Side-chain swaps in a minibinder against Legionella TrbI

The binder covers a mostly helical surface of Legionella TrbI, an F pilus extension/retraction protein, where nonpolar side chains lie among charged ones. Structures and binding effects alike are computed, not measured, and may be mistaken.

Target sequence, possibly one domain of the protein: MNKVLSTVLSIGVPLLILQGFNFWLMKPKNIGTVDIVAITSEFVRNEAKNNHSKQEKETAIKSFSYRLEASLNELSRSQSLIILPKEAVIKGGTDYTQTVISMIQKEAES

Starting binder, 69 residues in three helices: QEEARRRARSSSAARLLFSLLFRRSMGSPEGFRSFLEALVDVLSENEDAIDDDEGVAEAMERVLERMLQ

Predicted starting complex, target first:
Amino acid sequence: MNKVLSTVLSIGVPLLILQGFNFWLMKPKNIGTVDIVAITSEFVRNEAKNNHSKQEKETAIKSFSYRLEASLNELSRSQSLIILPKEAVIKGGTDYTQTVISMIQKEAES
Amino acid sequence: QEEARRRARSSSAARLLFSLLFRRSMGSPEGFRSFLEALVDVLSENEDAIDDDEGVAEAMERVLERMLQ
């Protein structure tokens, strides 16, 4: 009994550690695409139509720039993505453009 | 051709905008904000371009070229 238990622990624990380390090393990353031109164009078009003061315009631009960057960083981290612009990918990948738009807009609601 | 020109403008704008965003790892986020400021100013002065996707793309390319020279 002690010999069998000791043998299982002496082999089983190192195998589990090796398997966990191997899984971490082989963890896949996916490619996601975002239509950055479309997102940026929509913001700029809307801001150009607004009658904002110079200070209000600067604040809106700073906020959008920060939120876009934060949304892309969070998306990359949470989904384990390499994020590419839509134009860089001929085929494949998952389009996250709407997800990024939603992430940017959530801050405006709170 | 008009189609080829449109495609070239969109691709050029995407490439340059992507360059500005990725410069964050090698450069400054102020570049992207300066681009947005300039682009909003250009579009505010040119009301006809605001509702035209080609107009916005042309303005974007023009501003990016000035900033990258």

Swaps always name binder residues. Each design is built on and compared with the reference, the best design so far.

R33A+L36Y+E37Y scores far below the starting design. In the reference, all three helix 2 residues touch target I61, with L36 also against target F64. The new design cannot be placed reliably. Tyrosines may crowd this patch while alanine leaves a gap, but no swap can be singled out.

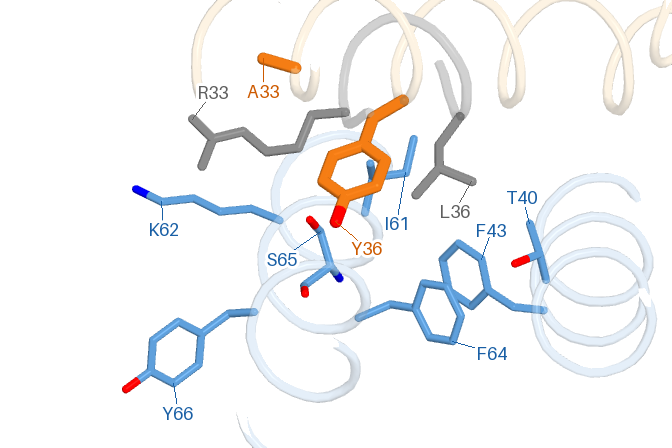
L36Y and R33A near target I61, K62 and F64, overlaid on the earlier pose, with old side chains gray, new ones orange and target residues blue. The close-ups each come from a single predicted structure, whose polar contacts are dashed; the text goes by what most predictions agree on, which may be fewer bonds.

E37M+V40I+S44Q is predicted to strengthen binding and becomes the reference. M37 removes a negative charge beside target E58 and lies against target K57, E58 and I61. I40 keeps target V44, E47 and A48, trading K57 for I61. Where S44 only grazed target A48, the longer Q44 hydrogen-bonds to target K57 and the backbone of A48 and N50. Relieved repulsion, fuller packing and new hydrogen bonds could all contribute.

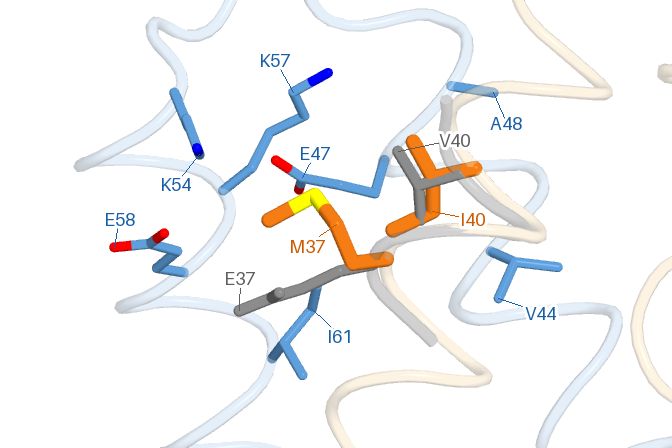
V40I and E37M with target V44, A48, K57, E58 and I61.

F35R+M60E is predicted to weaken binding sharply. Position 35 has no lasting target contact either way. On helix 3, M60 rests against target V37, T40 and S41, and glutamate gives this up, perhaps because a charge suits that uncharged patch poorly. Arginine might also disturb the binder's own fold.

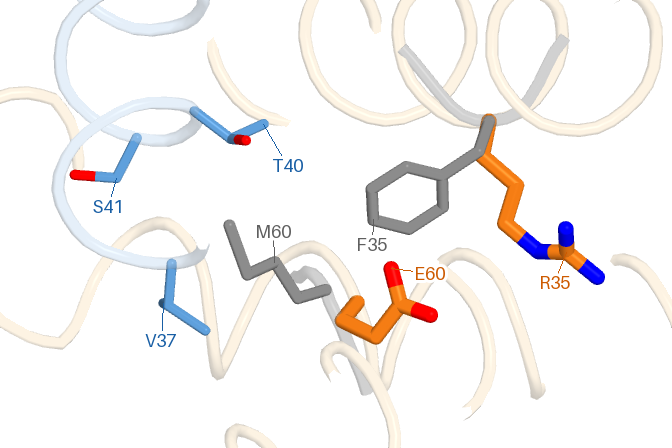
M60E and F35R with target V37, T40 and S41.

L43W+I50W+M60H falls far below the reference. L43 ordinarily meets target V44 and A48, while loop residue I50 lies along target R45, A48 and K49. With rings replacing these and M60, no dependable binding arrangement emerges. Excess bulk is a plausible cause.

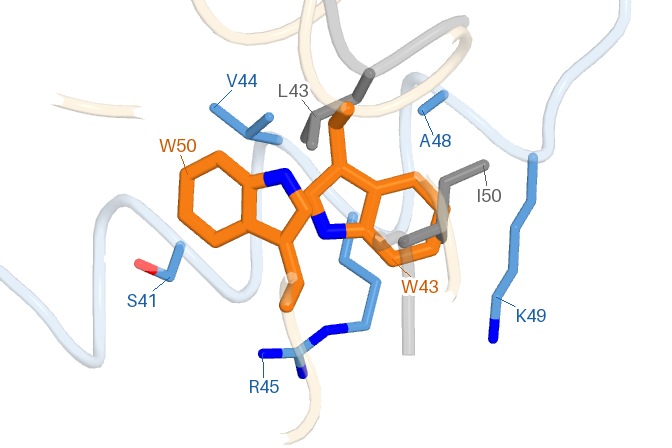
L43W and I50W with target V44, R45, A48 and K49.

F18I+R23L scores about level with the reference and is not kept. On helix 1, F18 touches target I83, L84 and P85, whereas I18 turns to target V37. L23 reaches target P85, where R23 had no regular partner. The nonpolar contacts seem to be redistributed without net gain.

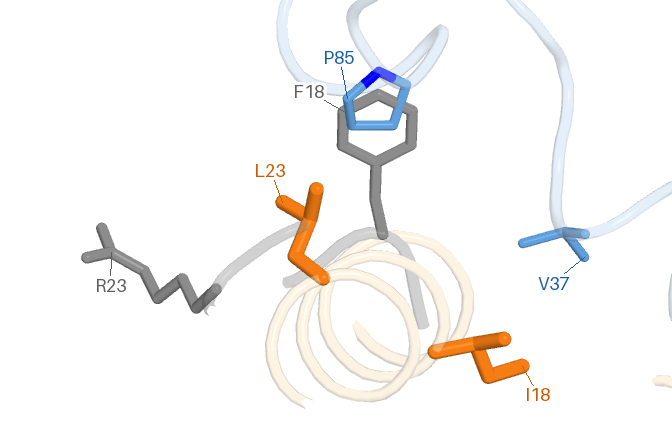
F18I and R23L with target V37 and P85, the old binder overlaid on the new pose.

F18I+F32W+L39V scores above the reference and replaces it. I18 again moves to target V37, and V39 keeps leucine's contact with target V44. F32 lay against target F64, S65 and L68; W32 instead meets target T40 and hydrogen-bonds to S65. Tryptophan offers both a broad ring and a hydrogen-bond donor, which may suit this partly polar spot, though its share of the gain is untested.

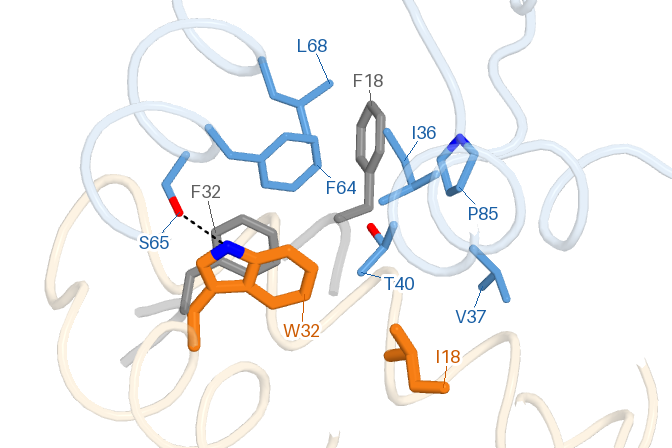
F32W and F18I with target V37, T40, F64, S65 and P85.

For I18T+Q44I, predicted binding is much weaker, and the binder's placement becomes uncertain. Threonine puts a hydroxyl where I18 met the nonpolar target V37. Isoleucine lacks the amide with which Q44 reached target K57 and the nearby backbone. Either mismatch could matter.

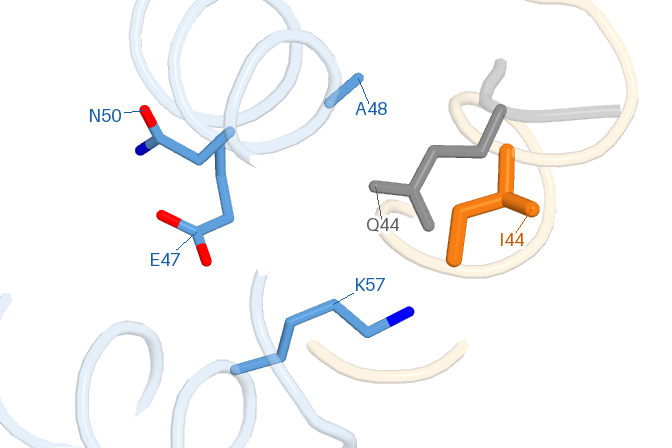
Q44I near target A48, N50 and K57, overlaid on the earlier pose.

D53W+M60Y scores below the reference. W53 abandons the salt bridge from D53 to target R45. Y60 hydrogen-bonds to target S41 but loses methionine's contact with T40. The new bonding evidently does not offset the other changes.

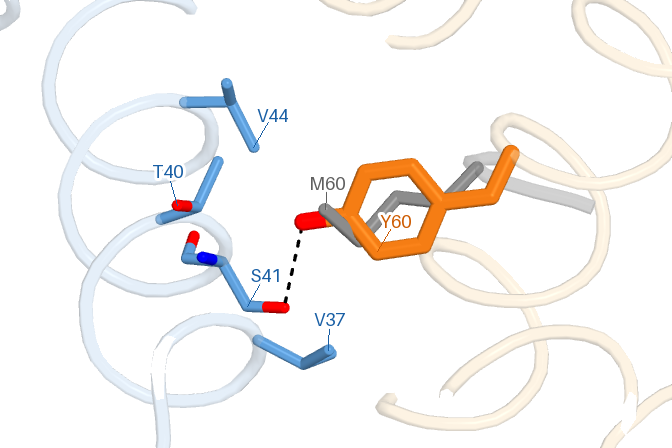
M60Y with target T40, S41 and V44.

L43F+D53E+M60Q is expected to weaken binding greatly, and the binder shifts. F43 retains target V44 but loses A48. E53 keeps the charge of D53 without its bridge to target R45, and Q60 leaves target T40 and S41. On helix 1, R15 also loses its salt bridge to target E87, so the disturbance spreads beyond the swapped sites.

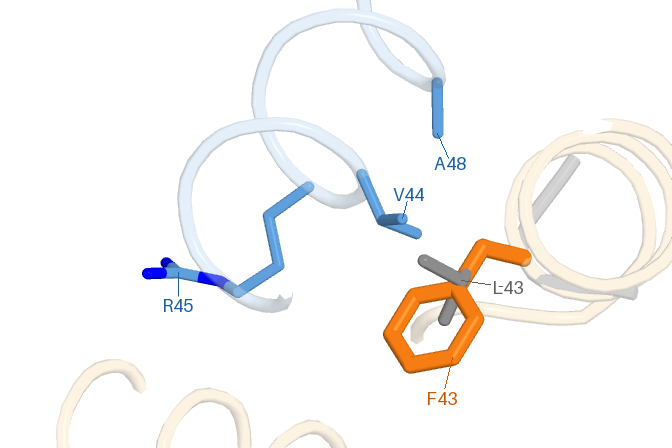
L43F with target V44, R45 and A48.

L36E+V39I+L43K scores far below the reference, with no trustworthy placement. Charges replace the leucines that cover target I61 and F64 (position 36) and V44 and A48 (position 43). Burying charge against nonpolar groups is costly, a likelier explanation than the modest enlargement of V39 beside target V44.

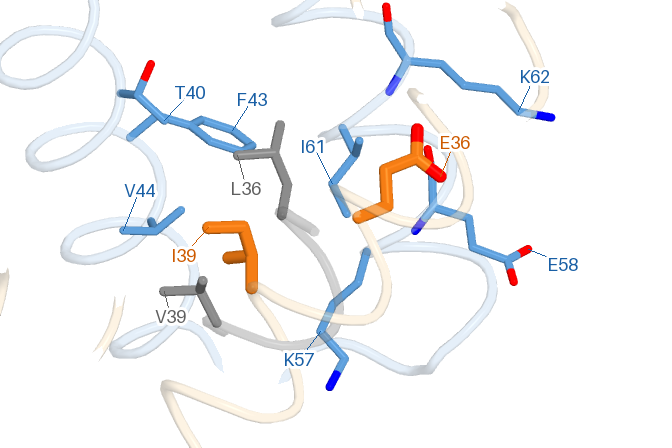
L36E and V39I near target F43, V44 and I61, overlaid on the earlier pose.

I18F+F22V+R33I is predicted to weaken binding. F18 leaves target V37 for P85. The small V22 loses the contacts F22 makes with target I36, L68 and L72, suggesting that this cluster needs a large side chain. I33 removes a positive charge near target K62 but gives up I61. Binder R15 also loses its bridge to target D35.

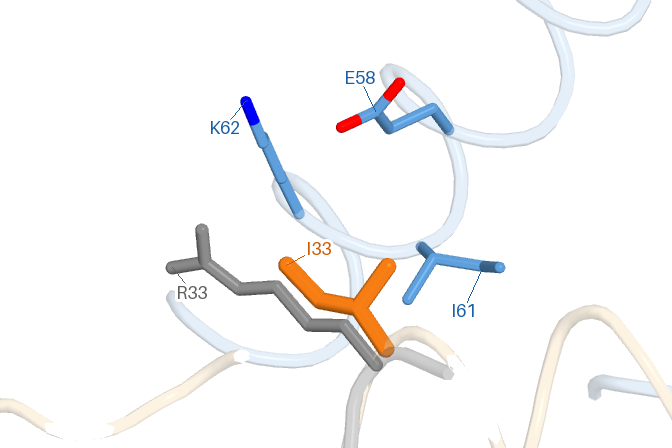
R33I with target E58, I61 and K62.

R15F+L16Q+D52N also scores below the reference. R15 forms salt bridges with target D35 and E87, which phenylalanine cannot do; F15 only skims target V37 and E87. Q16 loses leucine's contact with target E87, while D52 had little contact to lose. The missing charge pairs are the most obvious suspect.

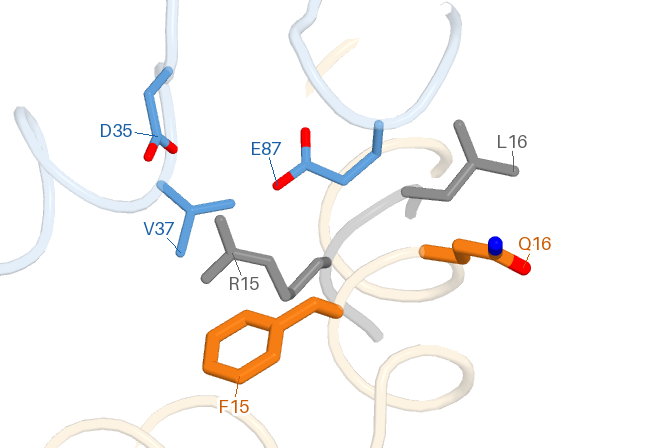
R15F and L16Q with target D35, V37 and E87.

S19V+D53P is predicted to strengthen binding and becomes the reference. V19 gives up serine's hydrogen bond to target E87 but stays against P85, a natural partner for a nonpolar group. P53 drops the bridge to target R45, which now pairs with binder D51 and touches V56, while losing its hydrogen bond to binder I50's backbone. Proline may steady the start of helix 3. The bridge from position 53 is apparently dispensable, so its loss alone need not explain the earlier setbacks.

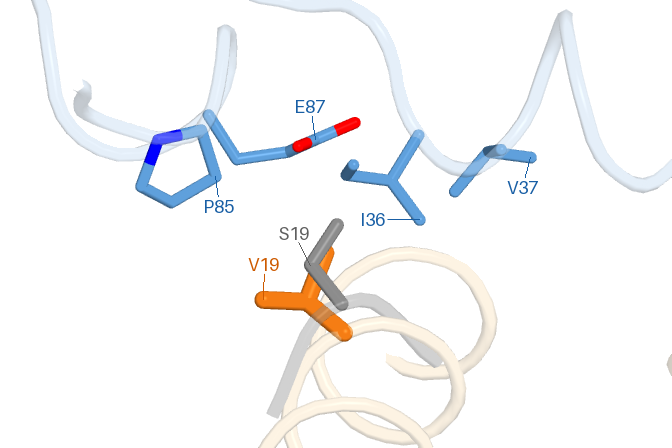
S19V with target V37, P85 and E87.

A13E+R33Q+E54A leaves predicted binding essentially unchanged and is not kept. Positions 13 and 54 stay clear of the target. Q33 retains contact with target I61 and K62 while removing the like charge, which suggests that this repulsion costs little.

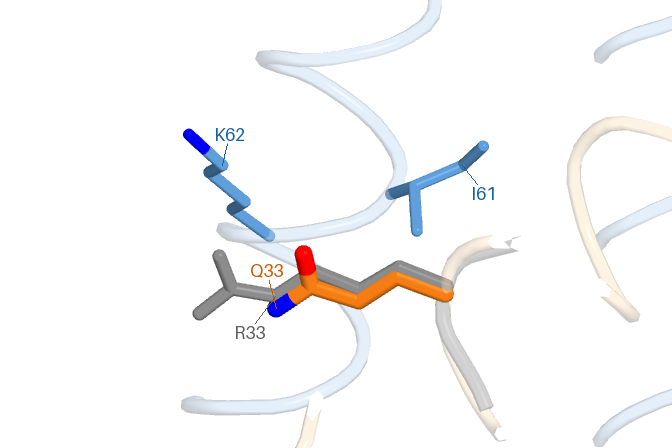
R33Q with target I61 and K62.

I18T+F22Q+I40L lands far below the reference, and the binder moves. T18 leaves target V37 and only brushes P85, while Q22 loses target I36, L68 and L72. L40 keeps isoleucine's partners and adds target K57, so the polar swaps on helix 1 look more responsible.

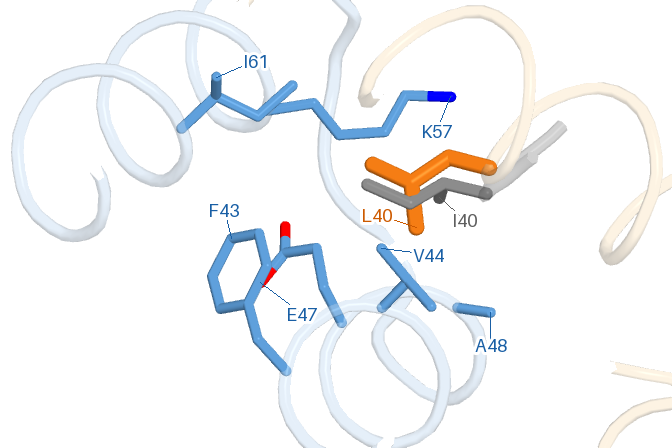
I40L with target V44, E47, A48, K57 and I61.

R15S+M26F+L43F is predicted to weaken binding substantially. S15 still touches target E87 but forms no salt bridge there or with D35. F26 keeps target E69, and F43 keeps V44 and A48, although binder D51 loses its bridge to target K49. Losing arginine again seems costly, but the added rings may contribute.

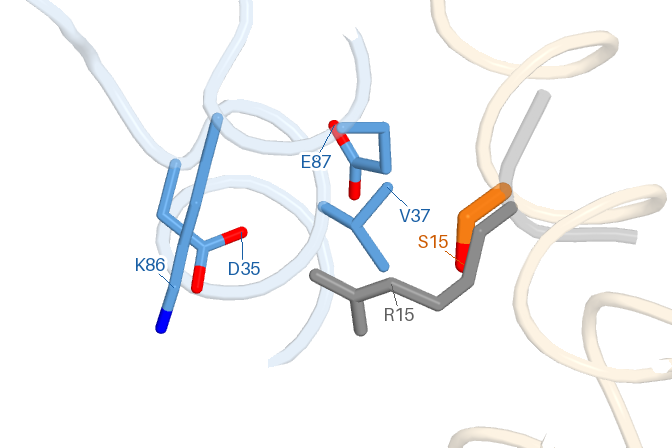
R15S with target D35, V37, K86 and E87.

The best design overall carries F18I+S19V+F32W+E37M+L39V+V40I+S44Q+D53P. It scores far above the start, with a confidently modelled interface.

Final sequence: QEEARRRARSSSAARLLIVLLFRRSMGSPEGWRSFLMAVIDVLQENEDAIDDPEGVAEAMERVLERMLQ

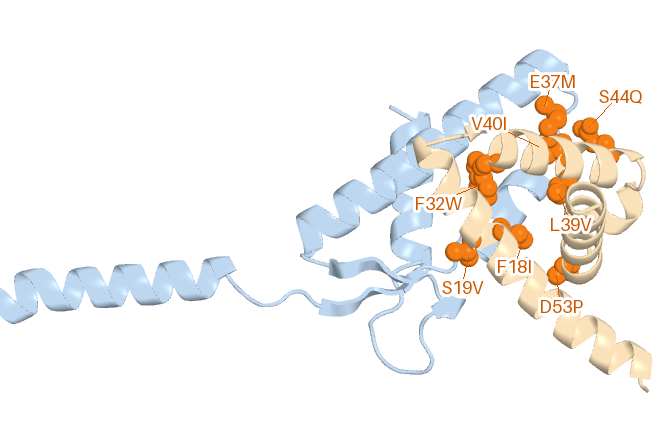
The whole final complex, with the target pale blue, the binder pale orange and side chains that differ from the start as orange spheres.

The predictions favor a nonpolar center edged with polar partners, though every swap was tested alongside others. On binder helix 1, that means arginine at 15 for target D35 and E87, nonpolar residues at 18 and 19 for target V37 and P85, and phenylalanine at 22 for target I36, L68 and L72.

On helix 2, they favor tryptophan at 32 by target T40 and S65, and aliphatic side chains or methionine at 36, 37, 39, 40 and 43 over target V44, A48, I61 and F64. Binder D41 and Q44 supply polar partners for target K57. Further along, the preferred arrangement has I50 against target A48 and K49, D51 paired with target R45 and K49, proline at 53, and methionine at 60 against target T40 and S41.

The predictions disfavor designs that remove R15, put polar residues at 18 or 22, place charges or aromatic rings at 36 or 43, or replace Q44 or M60 with the side chains tried here.